Substitutions in a minibinder against NusB

Target, the transcription antitermination protein NusB from Lactobacillaceae: MANLTRHESRQAAFQILFALEKDPQNNNIDRLYDIVLEGKDFDDYLPRLVNGILGNKIDLDAQISEHLAAGWAIARINKADLVILRLAIYELSQQLVPYKVAIDEALILAKTFADEDDRKFVNGVLKNFAPKVEATDTKD

Starting binder, 79 residues: DDDDDDDDDDEDIRDLRAAYARNRDRLGSAGLDLDELLSEFRSTRRREGNLPALVFILRAQVYISEGRSARAILELLRR

Computed backbone of the complex, before any changes:
């Protein structure tokens, strides 16, 4: 049975999470799934992203805030950038993908849903999350 | 005031216009004009009930990223 790719799951997760940022009532997430997926089947990866990010929003935002320039607050960040950053940082924190994959996928989301300034901003923040030990050089 | 009678989502129409303006270069280059997107948004909302305007625009942008034509995008948005 054809399921979403991980890339498609990230796109769907972005759409659902972004809509939830704009919907203070947050009482219709099943409807958001229906709209975004258009009847496609999905595996556990999509709800893992959505539920995991929603359940960790305070911690994810704290991590983002640590790497903002002085005088910047979360409230000043474009909502699209904020959702992209939460998604990438969540995947990194859960060791779901290598750092390079997380940042590349985040930049693709920015290309799809935001502009070039947003892409540069997202890239700049995510560079602070690079691992100190590269995945290919763990033997030291 | 007539806008309020049929659209209890004046906020949603305003949000759709703003999202279009923010993404005009991408949407316009793909051949999607605002009037067509508004018509499709209203039709889908009438058929399916509450529909977040921002999700509607986000779906269009996904289809643009897939390289689809404006006609194909409008057909996909109807579904």
């Amino acid at each position: 049975m054809a399921n979403l790719t991980r890339h498609e799951s990230r796109q769907a997760a972005f759409q659902i999470l972004f809509a939830l940022e704009k919907d203070p009532q947050n009482n219709n997430i099943d409807r958001l799934y229906d709209i975004v997926l258009e009847g496609k089947d999905f595996d556990d990866y999509l709800p893992r992203l959505v539920n995991g990010i929603l359940g960790n929003k305070i911690d994810l935002d704290a991590q983002i805030s640590e790497h903002l320039a002085a005088g910047w607050a979360i409230a000043r960040i474009n909502k699209a950038d904020l959702v992209i950053l939460r998604l990438a940082i969540y995947e990194l924190s859960q060791q779901l993908v290598p750092y390079k994959v997380a940042i590349d996928e985040a930049l693709i989301l920015a290309k799809t849903f935001a502009d070039e300034d947003d892409r540069k901003f997202v890239n700049g923040v995510l560079k602070n999350f690079a691992p100190k030990v590269e995945a290919t050089d763990t033997k030291d | 005031d007539d806008d309020d009678d049929d659209d209890d989502d004046d906020e949603d129409i305003r949000d759709l216009r703003a999202a279009y303006a923010r993404n005009r270069d991408r949407l316009g280059s793909a051949g999607l004009d605002l009037d067509e997107l508004l018509s499709e948004f209203r039709s889908t909302r009438r058929r399916e009930g509450n529909l977040p305007a921002l999700v509607f625009i986000l779906r269009a942008q996904v289809y643009i990223s897939e390289g689809r034509s404006a006609r194909a995008i409008l057909e996909l948005l109807r579904r």

The site was a largely helical surface where the target's Phe14, Phe18, Leu32, Ile35 and Phe113 lay among charged residues such as Lys22, Arg31 and Glu38. The binder's third helix supplied most of the contacts. All structures, and all judgments of whether binding rose or fell, came from computation rather than measurement. Each mutant was made from, and compared with, the best design so far, called the working design.

1. The first mutant changed leucine 58 to isoleucine and tyrosine 63 to glutamate. Leu58 had packed against the target's Phe14, Gln15, Phe18 and Phe113, while Tyr63 hydrogen-bonded to its Glu38. The predicted verdict was destabilizing for binding, and both substitutions were dropped. No reliable complex emerged. Isoleucine's branching may have fitted the aromatic patch poorly, or the new glutamate may have repelled Glu38.

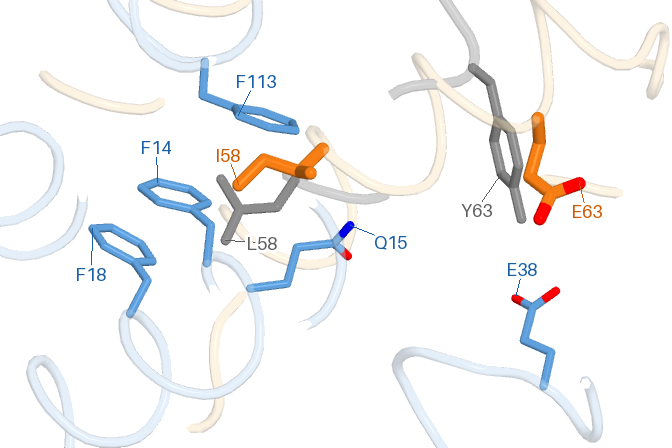
Leucine 58 to isoleucine and tyrosine 63 to glutamate near the target's Phe14, Phe18, Glu38 and Phe113, with old side chains gray, new ones orange and target residues blue. In every panel, a dashed line is a polar contact in that particular model; some don't hold up in repeat predictions, and the text doesn't count them.

2. Leucine 54 to tryptophan was paired with arginine 59 to asparagine. Leu54 had rested on the target's Phe18 and Lys22, and Arg59 had formed a salt bridge with its Glu38. Were the binder to take on both, the expected result would be a loss of binding, so neither was kept. The mutant could not be placed with confidence. Tryptophan may have been too bulky, and asparagine lacked the charge for a salt bridge.

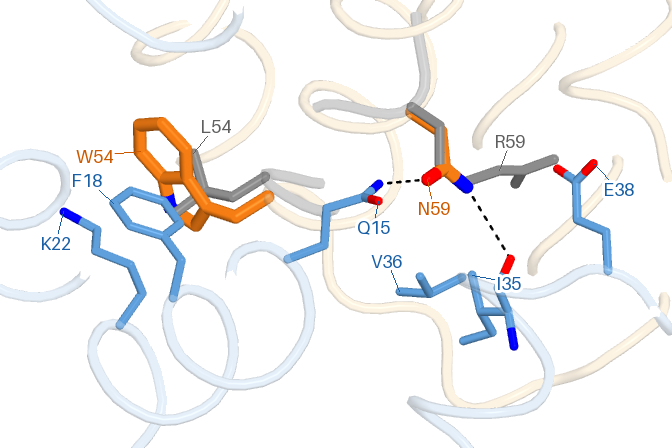
Leucine 54 to tryptophan and arginine 59 to asparagine near the target's Phe18, Lys22 and Glu38.

3. Leucine 76 to arginine altered a fourth-helix residue that had only grazed the target's Glu38. The computed consequence was greatly strengthened binding, and this became the working design. Arg76 made no persistent target contact, so contacts did not explain the gain. A positive charge in the vicinity of Glu38 may have helped from a distance.

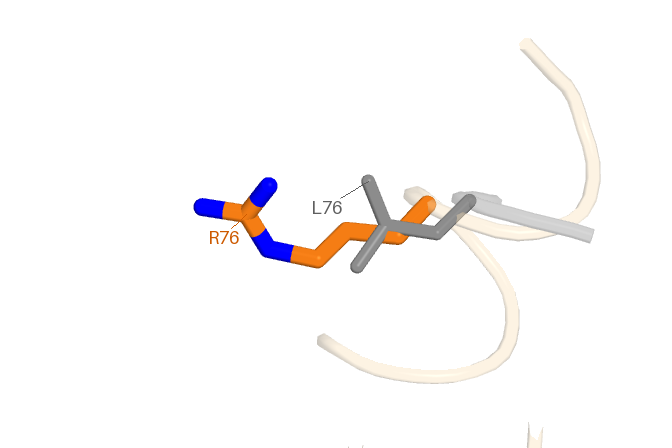
Leucine 76 to arginine, with no target residue close enough to draw.

4. Glutamine 61 to methionine came with serine 65 to asparagine. Gln61 had brushed the target's Thr112 and Phe113, and Ser65 had packed on Thr112. The pair was judged strongly destabilizing for modelled binding and was discarded. Met61 packed on Phe113, but Asn65 scarcely reached Thr112, and the binder's Arg26 lost its hydrogen bond to the target's Ala114 backbone. Binder Leu51 also shifted from target Ile35 to Ala19 and Asn26, suggesting that the helix had been reseated.

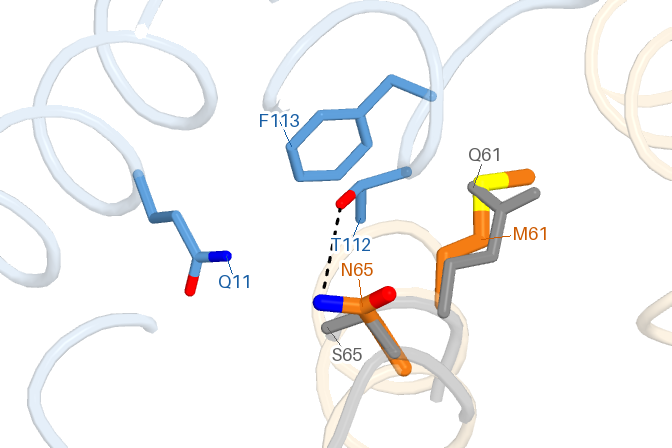
Glutamine 61 to methionine and serine 65 to asparagine near the target's Thr112 and Phe113.

5. This mutant combined glutamate 48 to methionine, leucine 51 to asparagine and arginine 59 to methionine. Glu48's backbone had hydrogen-bonded to the target's Arg31, Leu51 had packed on its Ile35, and Arg59 had met both Ile35 and Glu38. Adopting all three would bring a large predicted loss of binding, and they were set aside. No dependable binding mode was found. Making a hydrophobic contact polar and removing the salt bridge were both plausible causes.

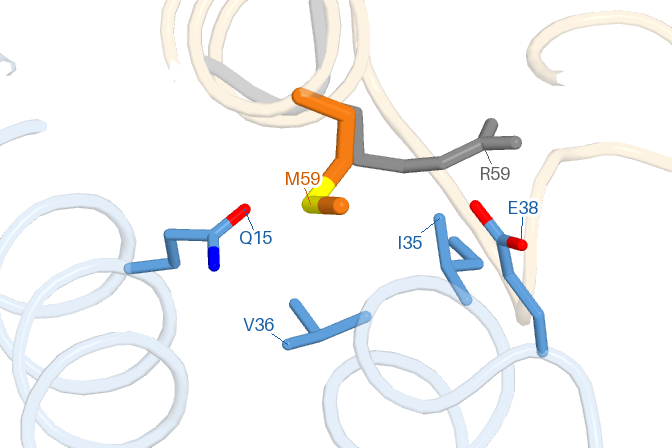
Arginine 59 to methionine, laid onto the working design's pose, near the target's Ile35 and Glu38.

6. Glutamate 48 to glutamine accompanied leucine 54 to isoleucine. The former residue had held the target's Arg31 through its backbone, and the latter had touched target Phe18 and Lys22. The predicted consequence was strengthened binding, and both were carried forward. Gln48 kept the backbone bond, while Ile54 added the target's Ala19 to its contacts, perhaps fitting more snugly. The binder's Arg22 also took over from its Arg26 in hydrogen-bonding to the target's Ala114 backbone. Neither substitution could be credited alone.

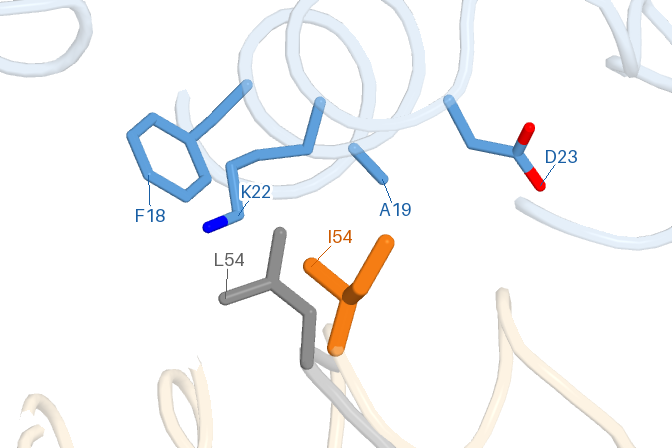
Leucine 54 to isoleucine near the target's Phe18, Ala19 and Lys22.

7. Glycine 28 to alanine, proline 52 to alanine and alanine 72 to glutamate were made together. Only Pro52 had steadily touched the target, at Arg31 and Ile35. The computed verdict was stabilizing for binding, and all three entered the working design. Ala52 made only faint contact with those residues, and the other two made no steady contact. The interface offered no explanation, although alanine generally suits helices and may have steadied the binder.

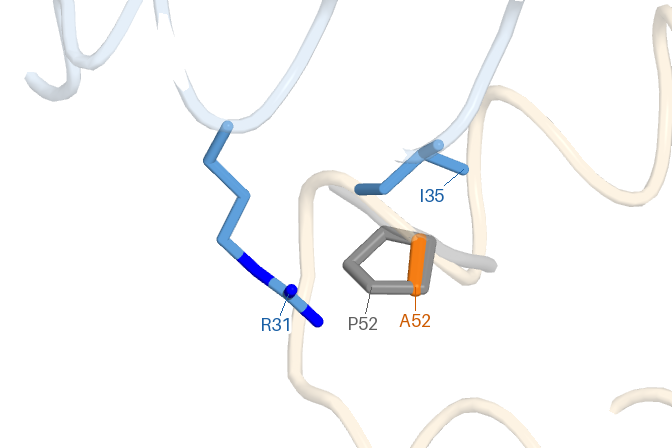
Proline 52 to alanine near the target's Arg31 and Ile35.

8. Arginine 22 to isoleucine was joined by asparagine 50 to tyrosine. Arg22 had bonded to the target's Ala114 backbone and packed on Ala114 and Asp115, while Asn50 hydrogen-bonded to target Asp23. With these substitutions, the expected result would be a loss of binding, so they were left out. Ile22 merely packed on Asp115 and Tyr50 on Asp23, and the binder's Asp12 lost its salt bridge to target Lys22. Packing probably could not replace hydrogen bonds at these acidic edges.

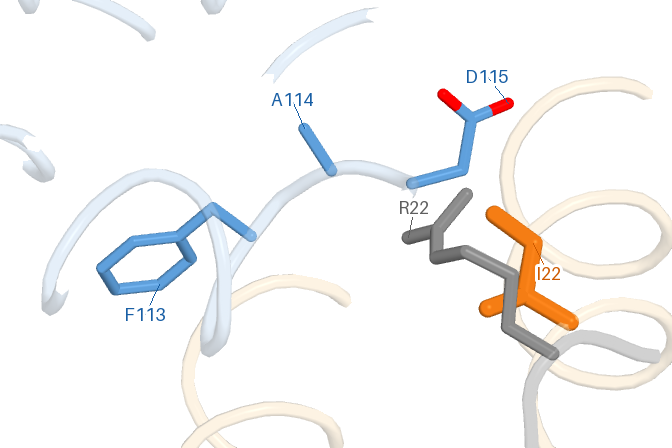
Arginine 22 to isoleucine near the target's Ala114 and Asp115.

9. Aspartate 15 to glutamate, arginine 22 to histidine and valine 62 to threonine formed this mutant. On the target, Asp15 had paired with Lys22, Arg22 had held Ala114 and Asp115, and Val62 had packed on Gln11 and Phe113. The modelled consequence was greatly weakened binding, and none was retained. Glu15 kept the salt bridge, but His22 and Thr62 made only glancing contacts, and the binder's Tyr63 lost its bond to target Glu38. Histidine was perhaps too short, and threonine too polar beside Phe113.

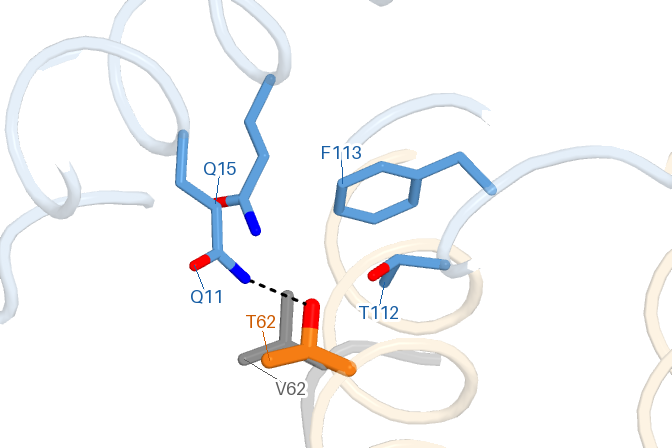
Valine 62 to threonine near the target's Gln11, Gln15, Thr112 and Phe113.

10. Glutamine 61 to arginine was made alone, at a residue that now packed on the target's Phe113. Its predicted effect on binding was destabilizing, and glutamine stayed. Arg61 kept that packing and bonded to the Phe113 backbone, while the binder's Arg22 gained a salt bridge to target Asp115. However, binder Arg22, Val62 and Tyr63 lost their respective packing on Ala114, packing on Gln11 and bond to Glu38. The longer side chain apparently disturbed more than it added.

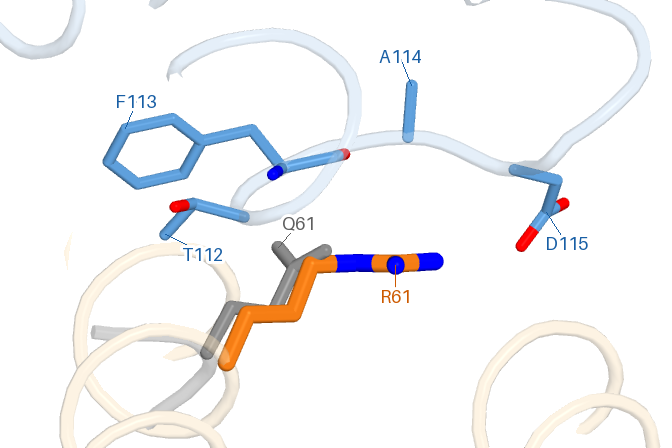
Glutamine 61 to arginine near the target's Thr112, Phe113, Ala114 and Asp115.

11. Arginine 26 to lysine and alanine 60 to leucine changed two residues that had no stable target contact in the working design. Were the binder to accept both, the computed result would be an improvement in binding, and so they were adopted. Neither new residue engaged the target, leaving the gain unexplained by contacts. Leu60 might have improved packing within the binder.

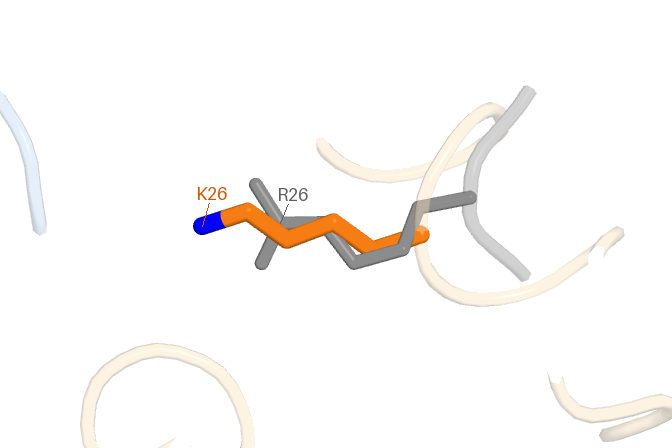
Arginine 26 to lysine, with no target residue near enough to show.

12. Glutamine 61 to arginine was combined with leucine 74 to lysine. Gln61 had lain against the target's Phe113, whereas Leu74 had no regular target contact. The predicted consequence was weakened binding, and the working design stood. Arg61 still packed on Phe113, and Lys74 did not engage the target. The binder's Arg22 traded its hold on target Ala114 for a salt bridge with Asp115, and its Tyr63 released target Glu38, resembling the disturbance caused by Arg61 alone.

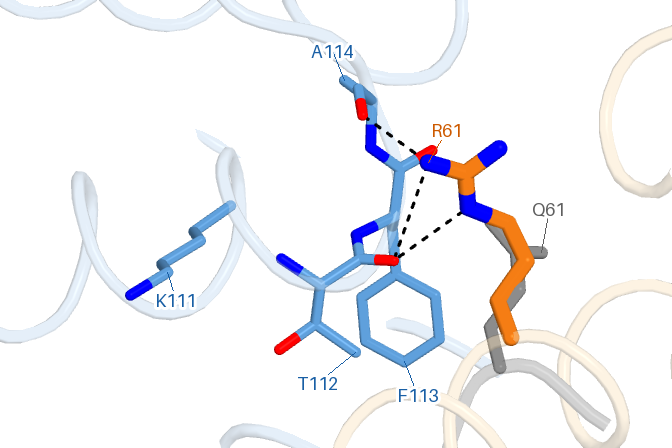
Glutamine 61 to arginine near the target's Lys111, Thr112, Phe113 and Ala114.

13. Aspartate 12 to asparagine was tried with glutamine 61 to arginine. Asp12 had formed a salt bridge with the target's Lys22, and Gln61 had touched its Phe113. The modelled verdict was destabilizing for binding, so both were rejected. Asn12 offered Lys22 only an uncharged hydrogen bond. Arg61 packed on target Thr112 and Phe113, while the binder's Arg22 again stopped packing on Ala114. Either change could have contributed.

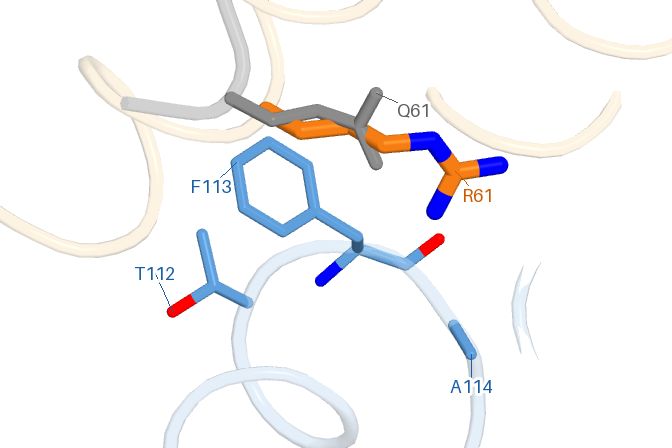
Glutamine 61 to arginine beside the target's Thr112, Phe113 and Ala114.

14. This mutant carried glutamine 48 to tryptophan, arginine 59 to leucine and valine 62 to tryptophan. The old residues had contacted, respectively, the target's Arg31, its Glu38, and its Gln11 and Phe113. Taking on this set would mean a large expected loss of binding, and it went no further. No trustworthy complex could be modelled. Leucine could not pair with Glu38, and tryptophan may have overfilled the valine's space.

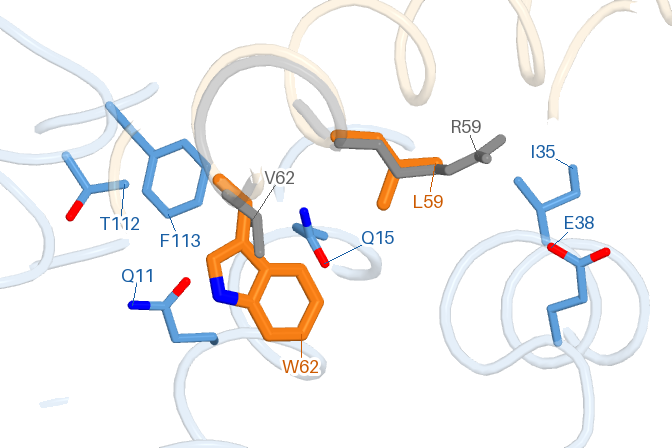
Arginine 59 to leucine and valine 62 to tryptophan near the target's Gln11, Glu38 and Phe113.

15. Leucine 32 to tyrosine, in a binder loop with no steady target contact at that position, accompanied glutamine 61 to arginine, whose old side chain packed on target Phe113. The computed consequence was greatly weakened binding, and neither was kept. Tyr32 stayed clear of the target and Arg61 remained on Phe113, while binder Arg22 exchanged Ala114 packing for an Asp115 salt bridge. These familiar shifts did not explain the size of the loss, so tyrosine may have disturbed the binder's fold.

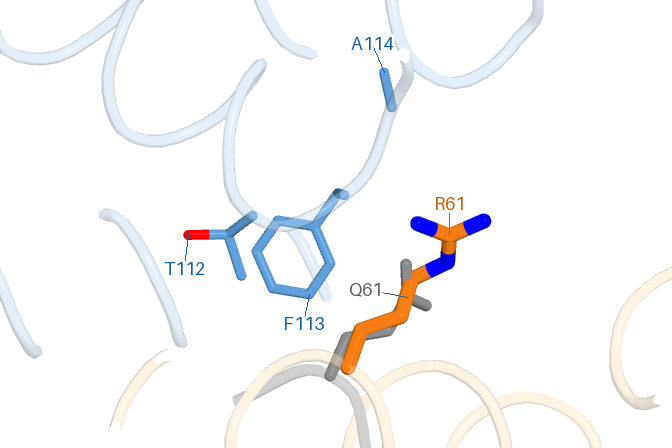
Glutamine 61 to arginine with the target's Thr112, Phe113 and Ala114.

16. Aspartate 25 to glutamate was made with glutamine 61 to arginine. Asp25 had no lasting target contact, and Gln61 had rested on target Phe113. The pair was predicted to be destabilizing for binding and was dropped. Glu25 did not engage the target, while Arg61 packed on Phe113 and bonded to its backbone. Binder Arg22 once more gained the Asp115 salt bridge and lost Ala114 packing, pointing to Arg61 as the likelier cause.

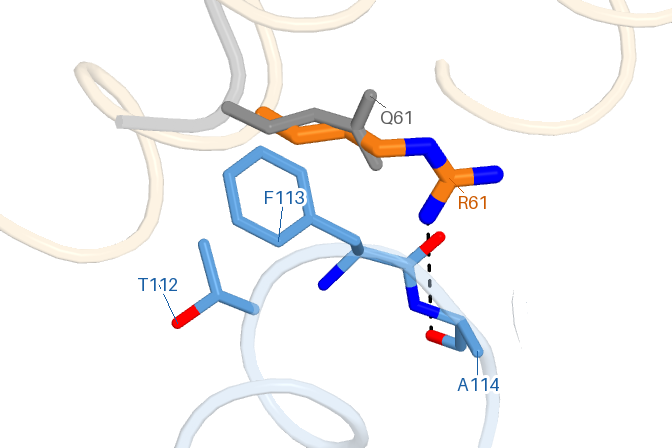
Glutamine 61 to arginine next to the target's Thr112, Phe113 and Ala114.

17. Aspartate 12 to glutamate, valine 62 to proline and tyrosine 63 to histidine were introduced together. On the target, Asp12 had paired with Lys22, Val62 had packed on Gln11 and Phe113, and Tyr63 had bonded to Glu38. Were the binder to take these on, the predicted result would be a large loss of binding, so the working design remained. Pro62 packed on Thr112 and Phe113, but Glu12 hardly reached Lys22, His63 lost steady contact, and binder Arg22 released Ala114 and Asp115. Proline may have distorted the main binding helix.

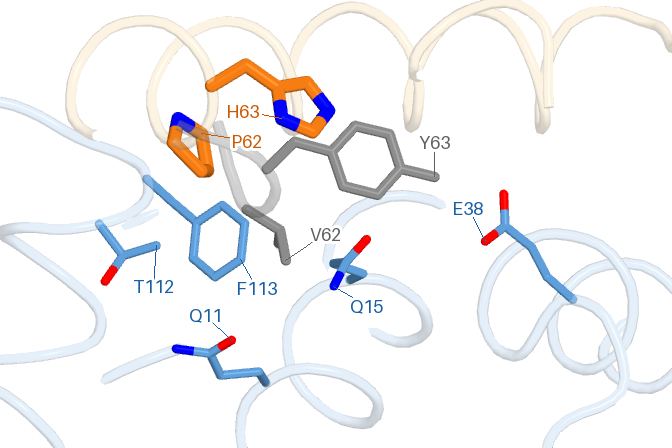
Valine 62 to proline and tyrosine 63 to histidine near the target's Gln11, Glu38 and Phe113.

The best design overall was mutant 11, which accumulated Lys26, Ala28, Gln48, Ala52, Ile54, Leu60, Glu72 and Arg76. It had a confidently modelled interface and was predicted to bind far better than the starting binder.

Final binder: DDDDDDDDDDEDIRDLRAAYARNRDKLASAGLDLDELLSEFRSTRRRQGNLAAIVFILRLQVYISEGRSAREILERLRR

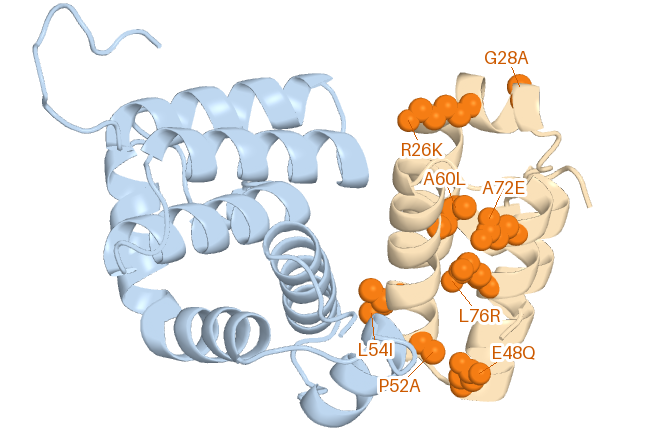
The whole final complex, with the target pale blue, the binder pale orange and side chains differing from the start shown as orange spheres.

The predictions favored an intact third helix presenting medium-sized hydrophobic side chains. Binder Leu51 met target Asn26 and Leu32, Ile54 met Phe18 and Ala19, Val55 met Ile35 and Val36, and Leu58 and Val62 met Phe113. Around this core they favored complementary polar groups: the binder's Arg59 and Tyr63 for target Glu38, its acidic Glu11, Asp12 and Asp15 for target Lys22, and its Arg22 for the target's Ala114 backbone. Away from steady contact, arginine at binder position 76 gave a large predicted gain on its own.

The predictions disfavored arginine in place of the binder's Gln61, even when it added a hydrogen bond. They also went against mutants that removed the charge at 59, replaced Arg22 or Tyr63, or put tryptophan, proline or polar residues into the hydrophobic face. Those substitutions were only tested in combinations, so their individual costs remained uncertain.